The starting design was an antibody Fv directed at the asymmetrical bis(5'-nucleosyl)-tetraphosphatase of a candidate division WOR-3 bacterium.

Target: MKPLKKVKEVSSGFVVYTIDRERILYLLLKHTTHWSFPKGHIEHRDNNDLLATAKREMMEETGIENFEIIDGFHKVLSYTFIKDNAEVTKDVHYFLARCFKKEPIELSKEHTDYGWFPLRVAYIKLKFENARELLLEAHEFIKKIHGI

Starting design: VH: EVKLHQSGAELVNPGASVKISCKAPGYLFRSSKMEWVKQRPGHGLEWIGEIYPGDGDTNYNEKFKDKATFTADTSSNTAYMQLSSLTSDDSAVYYCAKINKGYWGQGTTVTVSS VL: DIELTQSPSSMYASLGERVTITCKASQDIDNHLNWFQQKPGKSPKTLIYHADNLFDGVPSRFSGSGSGQDYSLIISSLEFEDMGIYYCLQYKDKPWTFGGGTKLELK

In silico complex, binder last:
């Protein structure tokens, strides 16, 4: 029996938040039936810079141009699946971005909805355990840096 | 400051066609959809539809499906709307817009002579 | 199509007056509503997005409120430059639809 090819895919994105009247709100995008944070594949135009990928995907998927990248947060979600007779290992690198307000959103056509959600609602909408863990880690980090 | 620049006013005969252009900066053009809006006295504002310049996908308001045709040219960062089989009901101001980003063209007045 | 009904269709108000304009949707639009101002011969100008967020550069006397089917635009203290026509727009379901407009005139 011939072993499957092994392929690696790399994506980058942000946990995106704002603070609205002392509440932390997270931006989630809906793709078909599931909610997630803004992210996308690294491309040659990004020059192997994960933050460049995250910034580009933020702009392309949400239209947000004005945000602050928060230093000291970098998490990787890794998972494996089978596609086209290959074993694909995918790493999604997440950084942290703060918007100063709930920015107006211009969705890419792949996304059907968006929302700014408090922790509890964002947790419910993120159905995968690794995305929920990422959210909780980001939430604790945000509370720490803002003294909340 | 205006980020979307539309072509000038048109005076046209009934039954003819007209093509309105809308130019945007390159960084703005490919990254989001372009929308088209009709404004006529007594009929308010009507959304005609949208085009995604990256792949040319379109969505039309059913009311305008047989009236308007959208195209985009990424090499010139210009979107187009063609209106066909013109009647007096097509006399209006037409806007291109990126509505949720708050960008509107200056409008193009189309007058269909009687 | 989702129908938006604006009230009133026109009104007169005095400088410094609090003005409220309403927009009622034919179904729940889950805050997918924008407010615009249009002056004669000019393009629409965004005032409020997503029901209650103030657009950049818009004076703080403008605000939006509402949920579900019922939305309001509020001008806390009317200024001369606020004369014009106000429109709501829903972007919940295509086709996007506008309200019929509210003409605001100085008393």
């Amino acid at each position: 029996m011939k072993p499957l090819k092994k392929v690696k895919e790399v994506s980058s994105g942000f946990v995106v938040y704002t603070i609205d009247r002392e509440r932390i709100l997270y931006l989630l995008l809906k793709h078909t039936t599931h909610w997630s944070f803004p992210k996308g594949h690294i491309e040659h135009r990004d020059n192997n810079d994960l933050l460049a990928t995250a910034k580009r995907e933020m702009m392309e998927e949400t239209g947000i141009e004005n945000f602050e990248i928060i230093d000291g947060f970098h998490k990787v979600l890794s998972y494996t699946f089978i596609k086209d007779n290959a074993e694909v290992t995918k790493d999604v690198h997440y950084f942290l971005a703060r918007c100063f307000k709930k920015e107006p959103i211009e969705l890419s056509k792949e996304h059907t909805d968006y929302g700014w959600f408090p922790l509890r609602v964002a947790y419910i909408k993120l159905k995968f355990e690794n995305a929920r863990e990422l959210l909780l880690e980001a939430h604790e980090f945000i509370k720490k840096i803002h003294g909340i | 400051e205006v980020k979307l620049h539309q072509s000038g006013a048109e005076l046209v005969n009934p039954g003819a066609s007209v093509k309105i252009s809308c130019k945007a900066p390159g960084y703005l053009f490919r990254s989001s959809k372009m929308e088209w809006v009709k404004q006529r006295p007594g009929h308010g504002l009507e959304w005609i539809g949208e085009i995604y310049p990256g792949d040319g996908d379109t969505n039309y308001n059913e009311k305008f499906k047989d009236k308007a045709t959208f195209t985009a040219d990424t090499s010139s960062n210009t979107a187009y709307m063609q209106l066909s089989s013109l009647t007096s009901d097509d006399s209006a101001v037409y806007y291109c817009a990126k509505i949720n980003k708050g960008y509107w063209g200056q409008g193009t007045t189309v007058t269909v002579s009687s | 199509d989702i129908e938006l009904t604006q009230s009133p269709s026109s009104m007169y108000a005095s400088l410094g007056e609090r003005v409220t304009i309403t927009c009622k949707a034919s179904q729940d639009i889950d805050n997918h509503l924008n407010w615009f101002q249009q002056k004669p011969g000019k393009s629409p100008k965004t005032l409020i997005y997503h029901a209650d967020n103030l657009f950049d550069g818009v004076p703080s006397r403008f605000s939006g409120s509402g949920s579900g089917q019922d939305y309001s635009l509020i001008i806390s203290s009317l200024e001369f430059e606020d004369m014009g026509i106000y429109y709501c727009l829903q972007y919940k379901d295509k086709p996007w639809t506008f309200g019929g407009g509210t003409k605001l005139e100085l008393k």

The structures and effects described here are predictions from a structural model, plausible but untested by experiment. Numbering is sequential along each chain. Antibody residues are marked VH or VL, and unmarked residues belong to the target.

The Fv sat mainly on the target loop from K101 to K109. VH D55 and VH D57 formed salt bridges with K109, against which VH Y52 packed, while VH K101 paired with E65. VL Y49 lay along K102, E103 and P104, and VL D56 paired with K101. On the adjoining strand, VL H32 hydrogen-bonded to D113, and VL H50 and VL Y91 to Y114.

## Design 1

With VH D55N/N100D and VL L54D, predicted affinity decreased sharply from that of the start. The model could not place the Fv with confidence, so the new contacts were unknown. VH D55N removed a charge partner of K109, and VH N100D put an acid near E106; either may have hurt.

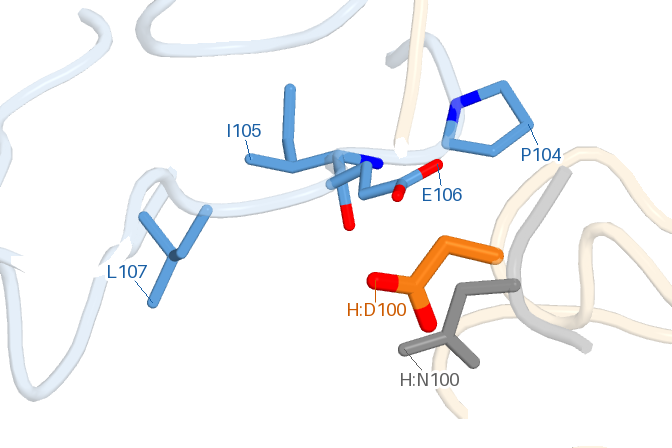
VH N100D beside P104, I105, E106 and L107, with the old side chain gray, the new one orange and target residues blue. Throughout, dashed lines are the polar contacts of just the one model drawn; the text goes by what most predictions agree on, which may be fewer bonds.

## Design 2

VL Y91L, in CDR-L3, was predicted to destabilize the complex. No reliable pose emerged, but leucine cannot make tyrosine's hydrogen bond to Y114, which may explain the loss.

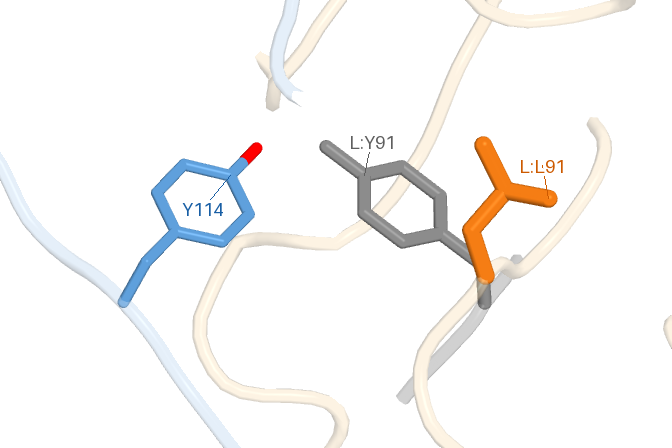
VL Y91L beside Y114.

## Design 3

VH P53T was predicted to be highly advantageous and became the running best. Neither residue at this CDR-H2 position made steady contact with the target. Elsewhere, VH S32 gained a hydrogen bond to the L107 backbone, and VH K98 a salt bridge with E106. Removing proline's backbone constraint may have let the neighboring loops settle differently.

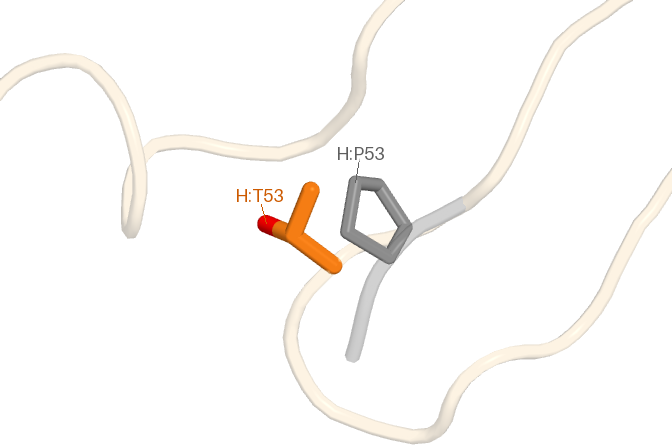
VH P53T, with no target residue near enough to be drawn.

## Design 4

Predicted affinity decreased with VH Y27H/D55R and VL N53G. In CDR-H1, VH Y27 had packed on M59, whereas histidine only grazed E65. Arginine at VH 55 gave up the salt bridge with K109, and glycine at VL 53 lost a faint contact with K102. The charge reversal was a plausible cause, though it was not tested alone.

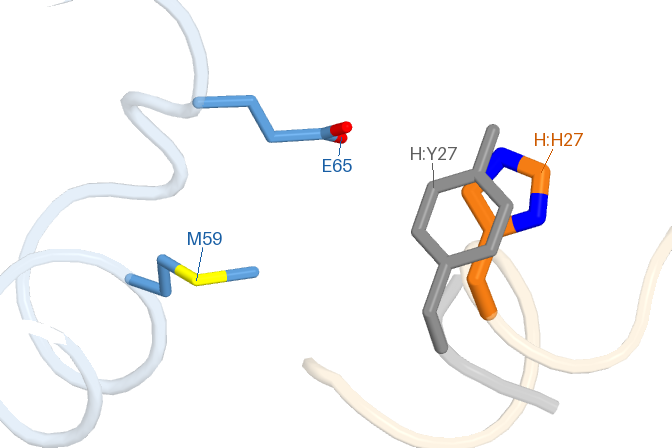
VH Y27H beside M59 and E65.

## Design 5

VL H32K, in CDR-L1, was predicted to be tolerated, with essentially no change, and was not kept. Lysine turned the hydrogen bond with D113 into a salt bridge and packed on Y114. However, VH S32 lost its contacts with E106 and L107, perhaps offsetting the gain.

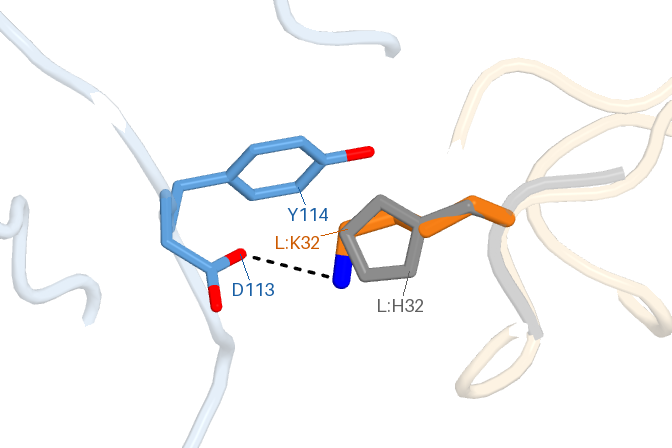
VL H32K beside D113 and Y114.

## Design 6

VH N100L with VL Y49F/F55M increased predicted affinity, and all three replacements were carried forward. Phenylalanine at framework position VL 49 lost the hydrogen bond to the K102 backbone but still packed on E103 and P104. Methionine at VL 55 packed on P104, which its predecessor had only brushed, while VH L100 stayed in light contact with the loop. A more nonpolar surface around this proline may have helped, although no single replacement could be credited.

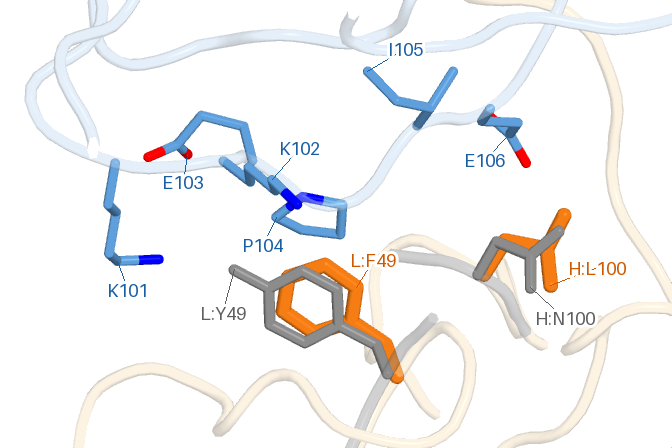
VL Y49F and VH N100L along the target loop from K101 to E106.

## Design 7

VH Y27T/D55L with VL N53Q was predicted to destabilize the complex severely. The short threonine lost tyrosine's packing on M59 and E65, leucine could not pair with K109, and VH S31 lost its hydrogen bond to the M59 backbone. New packing of VL Q53 on K102 apparently did not compensate.

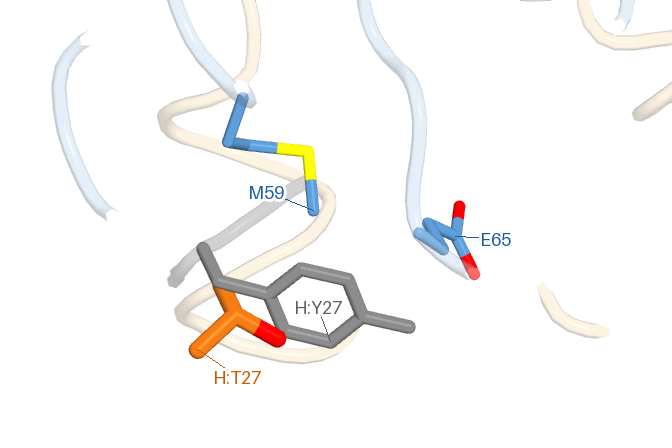
VH Y27T beside M59 and E65.

## Design 8

A large decrease in predicted affinity followed VH S31R/Y52N and VL M55Q. Serine at VH 31 had packed on M59 and bonded to its backbone; arginine instead brought a positive charge close to R45. VH N52 lost the packing on K109, and VL Q55 scarcely reached P104. The whole pose shifted, probably under several of these pressures.

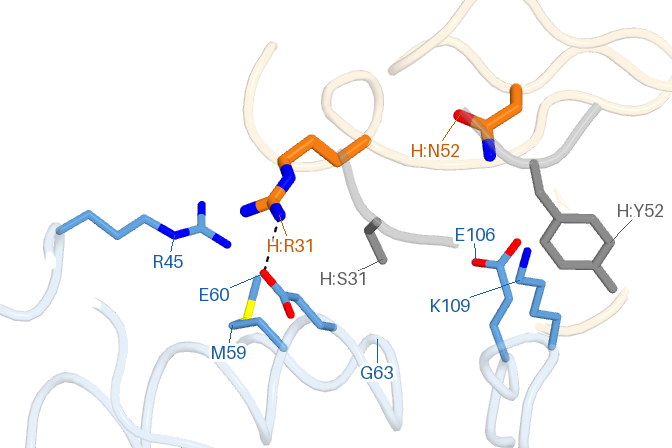
VH S31R/Y52N with R45, M59, E60, E106 and K109.

## Design 9

VH Y27I/S31D/K101T was predicted to be very damaging. Isoleucine retained M59 but lost E65. Aspartate exchanged the M59 contacts for a salt bridge with R45, yet also lay against the like-charged E60. In CDR-H3, threonine still packed on E106 but lacked lysine's bonds to E65 and the G63 backbone. Losing two partners of E65 was probably costly.

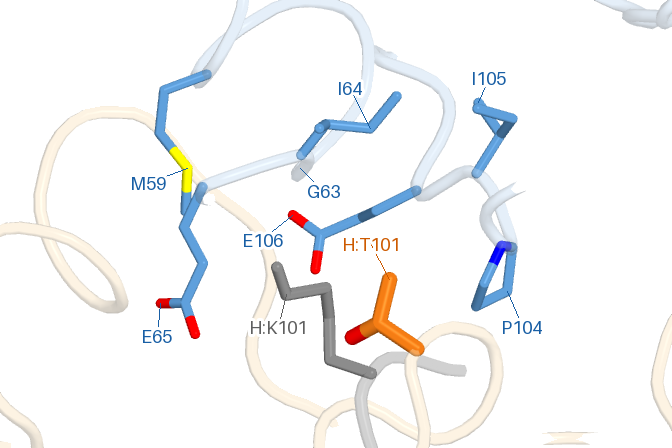
VH K101T with G63, E65 and E106.

## Design 10

VH M34I with VL H32K/K94L was predicted to stabilize the complex and became the running best. VL H32 had no steady contact in design 6, and lysine supplied a salt bridge with D113, although VL D30 now lay near that acid too. The other two positions made no steady contact before or after. Since VL H32K alone had been neutral in an earlier background, the gain could not be assigned to it.

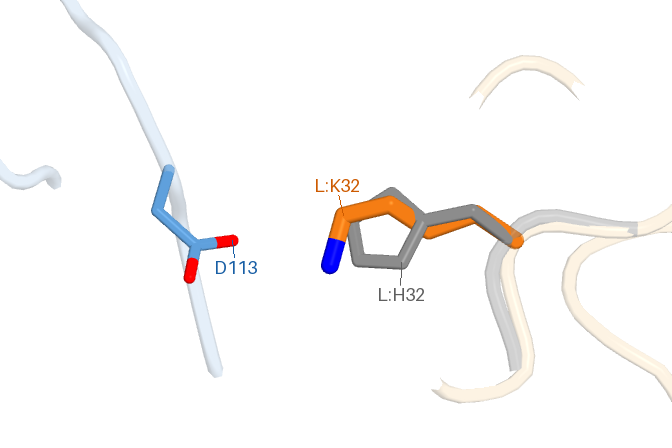
VL H32K beside D113.

## Design 11

Predicted affinity fell steeply with VH Y27N/D55E and VL F49L. Asparagine packed on M59 but lost tyrosine's hydrogen bond to E65. Glutamate preserved the charge at VH 55, yet lost the K109 salt bridge and approached E110, suggesting that length mattered too. VL L49 reached P104 but not E103, and VL M55 lost its packing on P104.

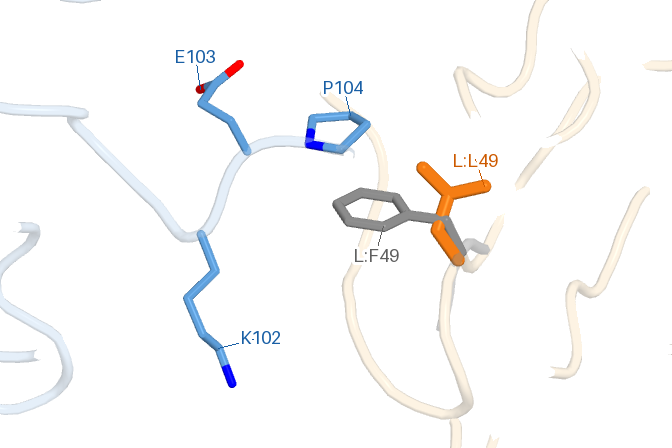
VL F49L beside K102, E103 and P104.

## Design 12

The single replacement VH S32H was predicted to be damaging. Serine had packed on E106 and bonded to the L107 backbone. Histidine bonded instead to the backbones of E60 and E106, and packed on both and on S108. Meanwhile, VH Y27 and VH S31 lost their hydrogen bonds to E65 and M59, so the larger ring may have displaced its neighbors in CDR-H1.

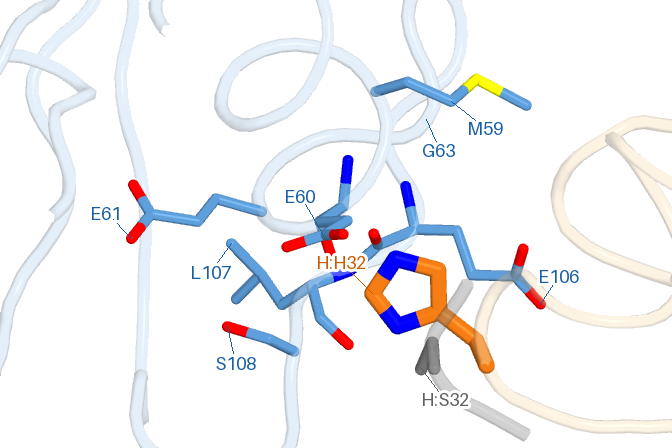
VH S32H among E60, E106, L107 and S108.

## Design 13

VH R30T left predicted affinity about the same and was not adopted. Arginine had lain near the like-charged R45, and threonine made no steady contact. Any repulsion was probably weak, as is common between flexible surface side chains.

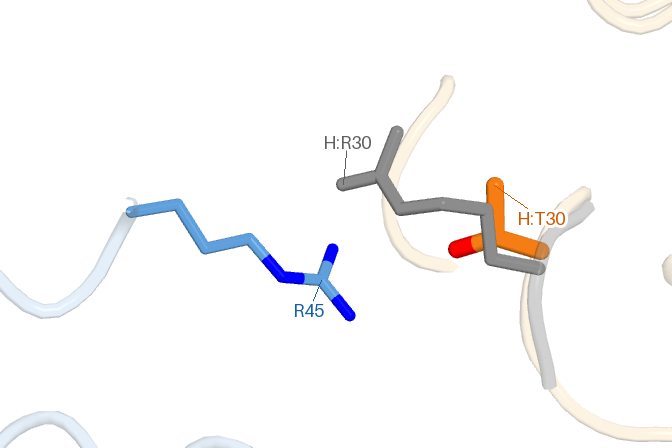
VH R30T beside R45.

## Design 14

VL F49D was predicted to destabilize the complex. Aspartate touched P104 but lost the packing on E103. Like leucine earlier, it seemed unable to span both residues as a ring did, and its charge probably suited this patch poorly.

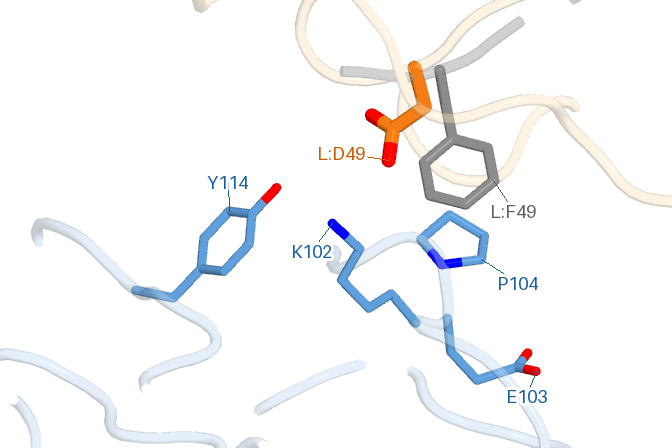
VL F49D with K102, E103, P104 and Y114.

## Design 15

VH L28G with VL K32R/L54Y greatly decreased predicted affinity. Arginine kept the D113 salt bridge and added a hydrogen bond to the Y114 backbone, while VL 54 still only grazed K101. Glycine lost leucine's light contacts with M59 and E65, and both VH S31 and VH S32 lost their bonds to the target backbone. A more flexible CDR-H1 was one possible explanation.

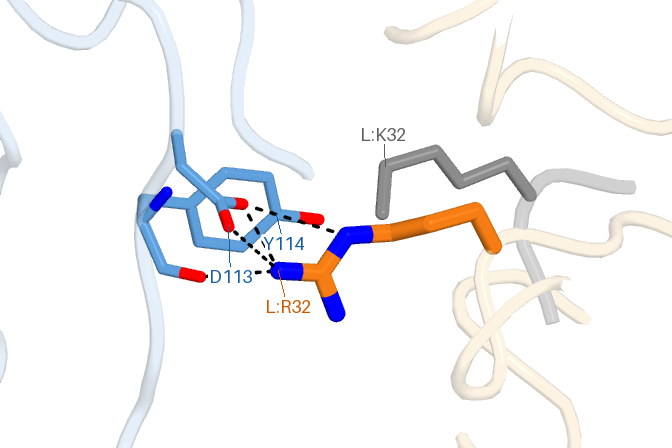
VL K32R beside D113 and Y114.

## Design 16

For VH Y52G/L100V with VL L54R, predicted affinity decreased. Glycine removed the packing on K109, valine kept leucine's faint contacts, and arginine came near the like-charged R21. The pose shifted, and VH Y27 lost M59 and E65. New bonds from VH K101 to E103 and the P104 backbone apparently did not make up for this.

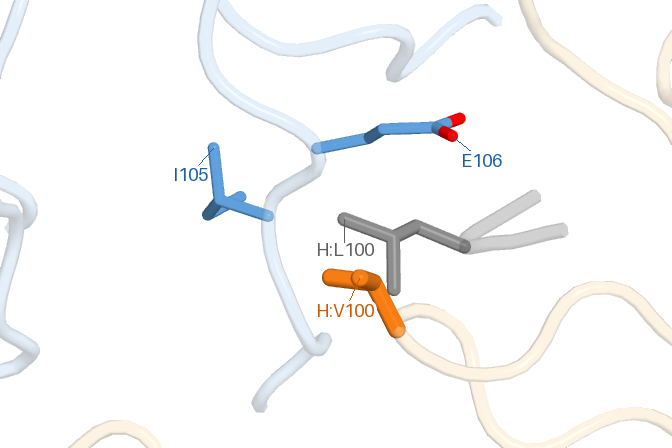
VH L100V beside I105 and E106.

## What the target wants

Design 10 was the best overall. It carried VH M34I/P53T/N100L and VL H32K/Y49F/F55M/K94L, and its predicted affinity was far above that of the start, with a confidently modelled interface.

Final design: VH: EVKLHQSGAELVNPGASVKISCKAPGYLFRSSKIEWVKQRPGHGLEWIGEIYTGDGDTNYNEKFKDKATFTADTSSNTAYMQLSSLTSDDSAVYYCAKILKGYWGQGTTVTVSS VL: DIELTQSPSSMYASLGERVTITCKASQDIDNKLNWFQQKPGKSPKTLIFHADNLMDGVPSRFSGSGSGQDYSLIISSLEFEDMGIYYCLQYKDLPWTFGGGTKLELK

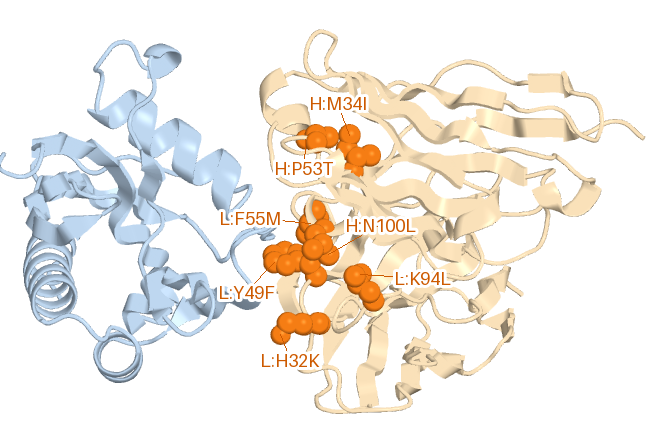
The final complex, with the target pale blue, the Fv pale orange and the side chains that differ from the start as orange spheres.

The predictions favored complementary charges at well-matched distances: VH D55 and VH D57 for K109, VH K98 for E106, VH K101 for E65, VL K32 for D113 and VL D56 for K101. They also favored aromatic rings, with VH Y27 across M59 and E65, VH Y52 against K109, and VL F49 over E103 and P104, supported by the nonpolar VL M55. Small serines at VH 31 and VH 32 suited bonding to the target backbone. Away from the contact surface, threonine was strongly preferred to proline at VH 53.

Single replacements argued against histidine at VH 32, aspartate at VL 49 and, in the starting design, leucine for VL Y91. Every design that altered VH Y27 or VH D55, or put a charge at VH 31, also fared worse, though always alongside other changes. In these predictions, a new contact was generally not worth having if it cost the existing hold of CDR-H1 on the target.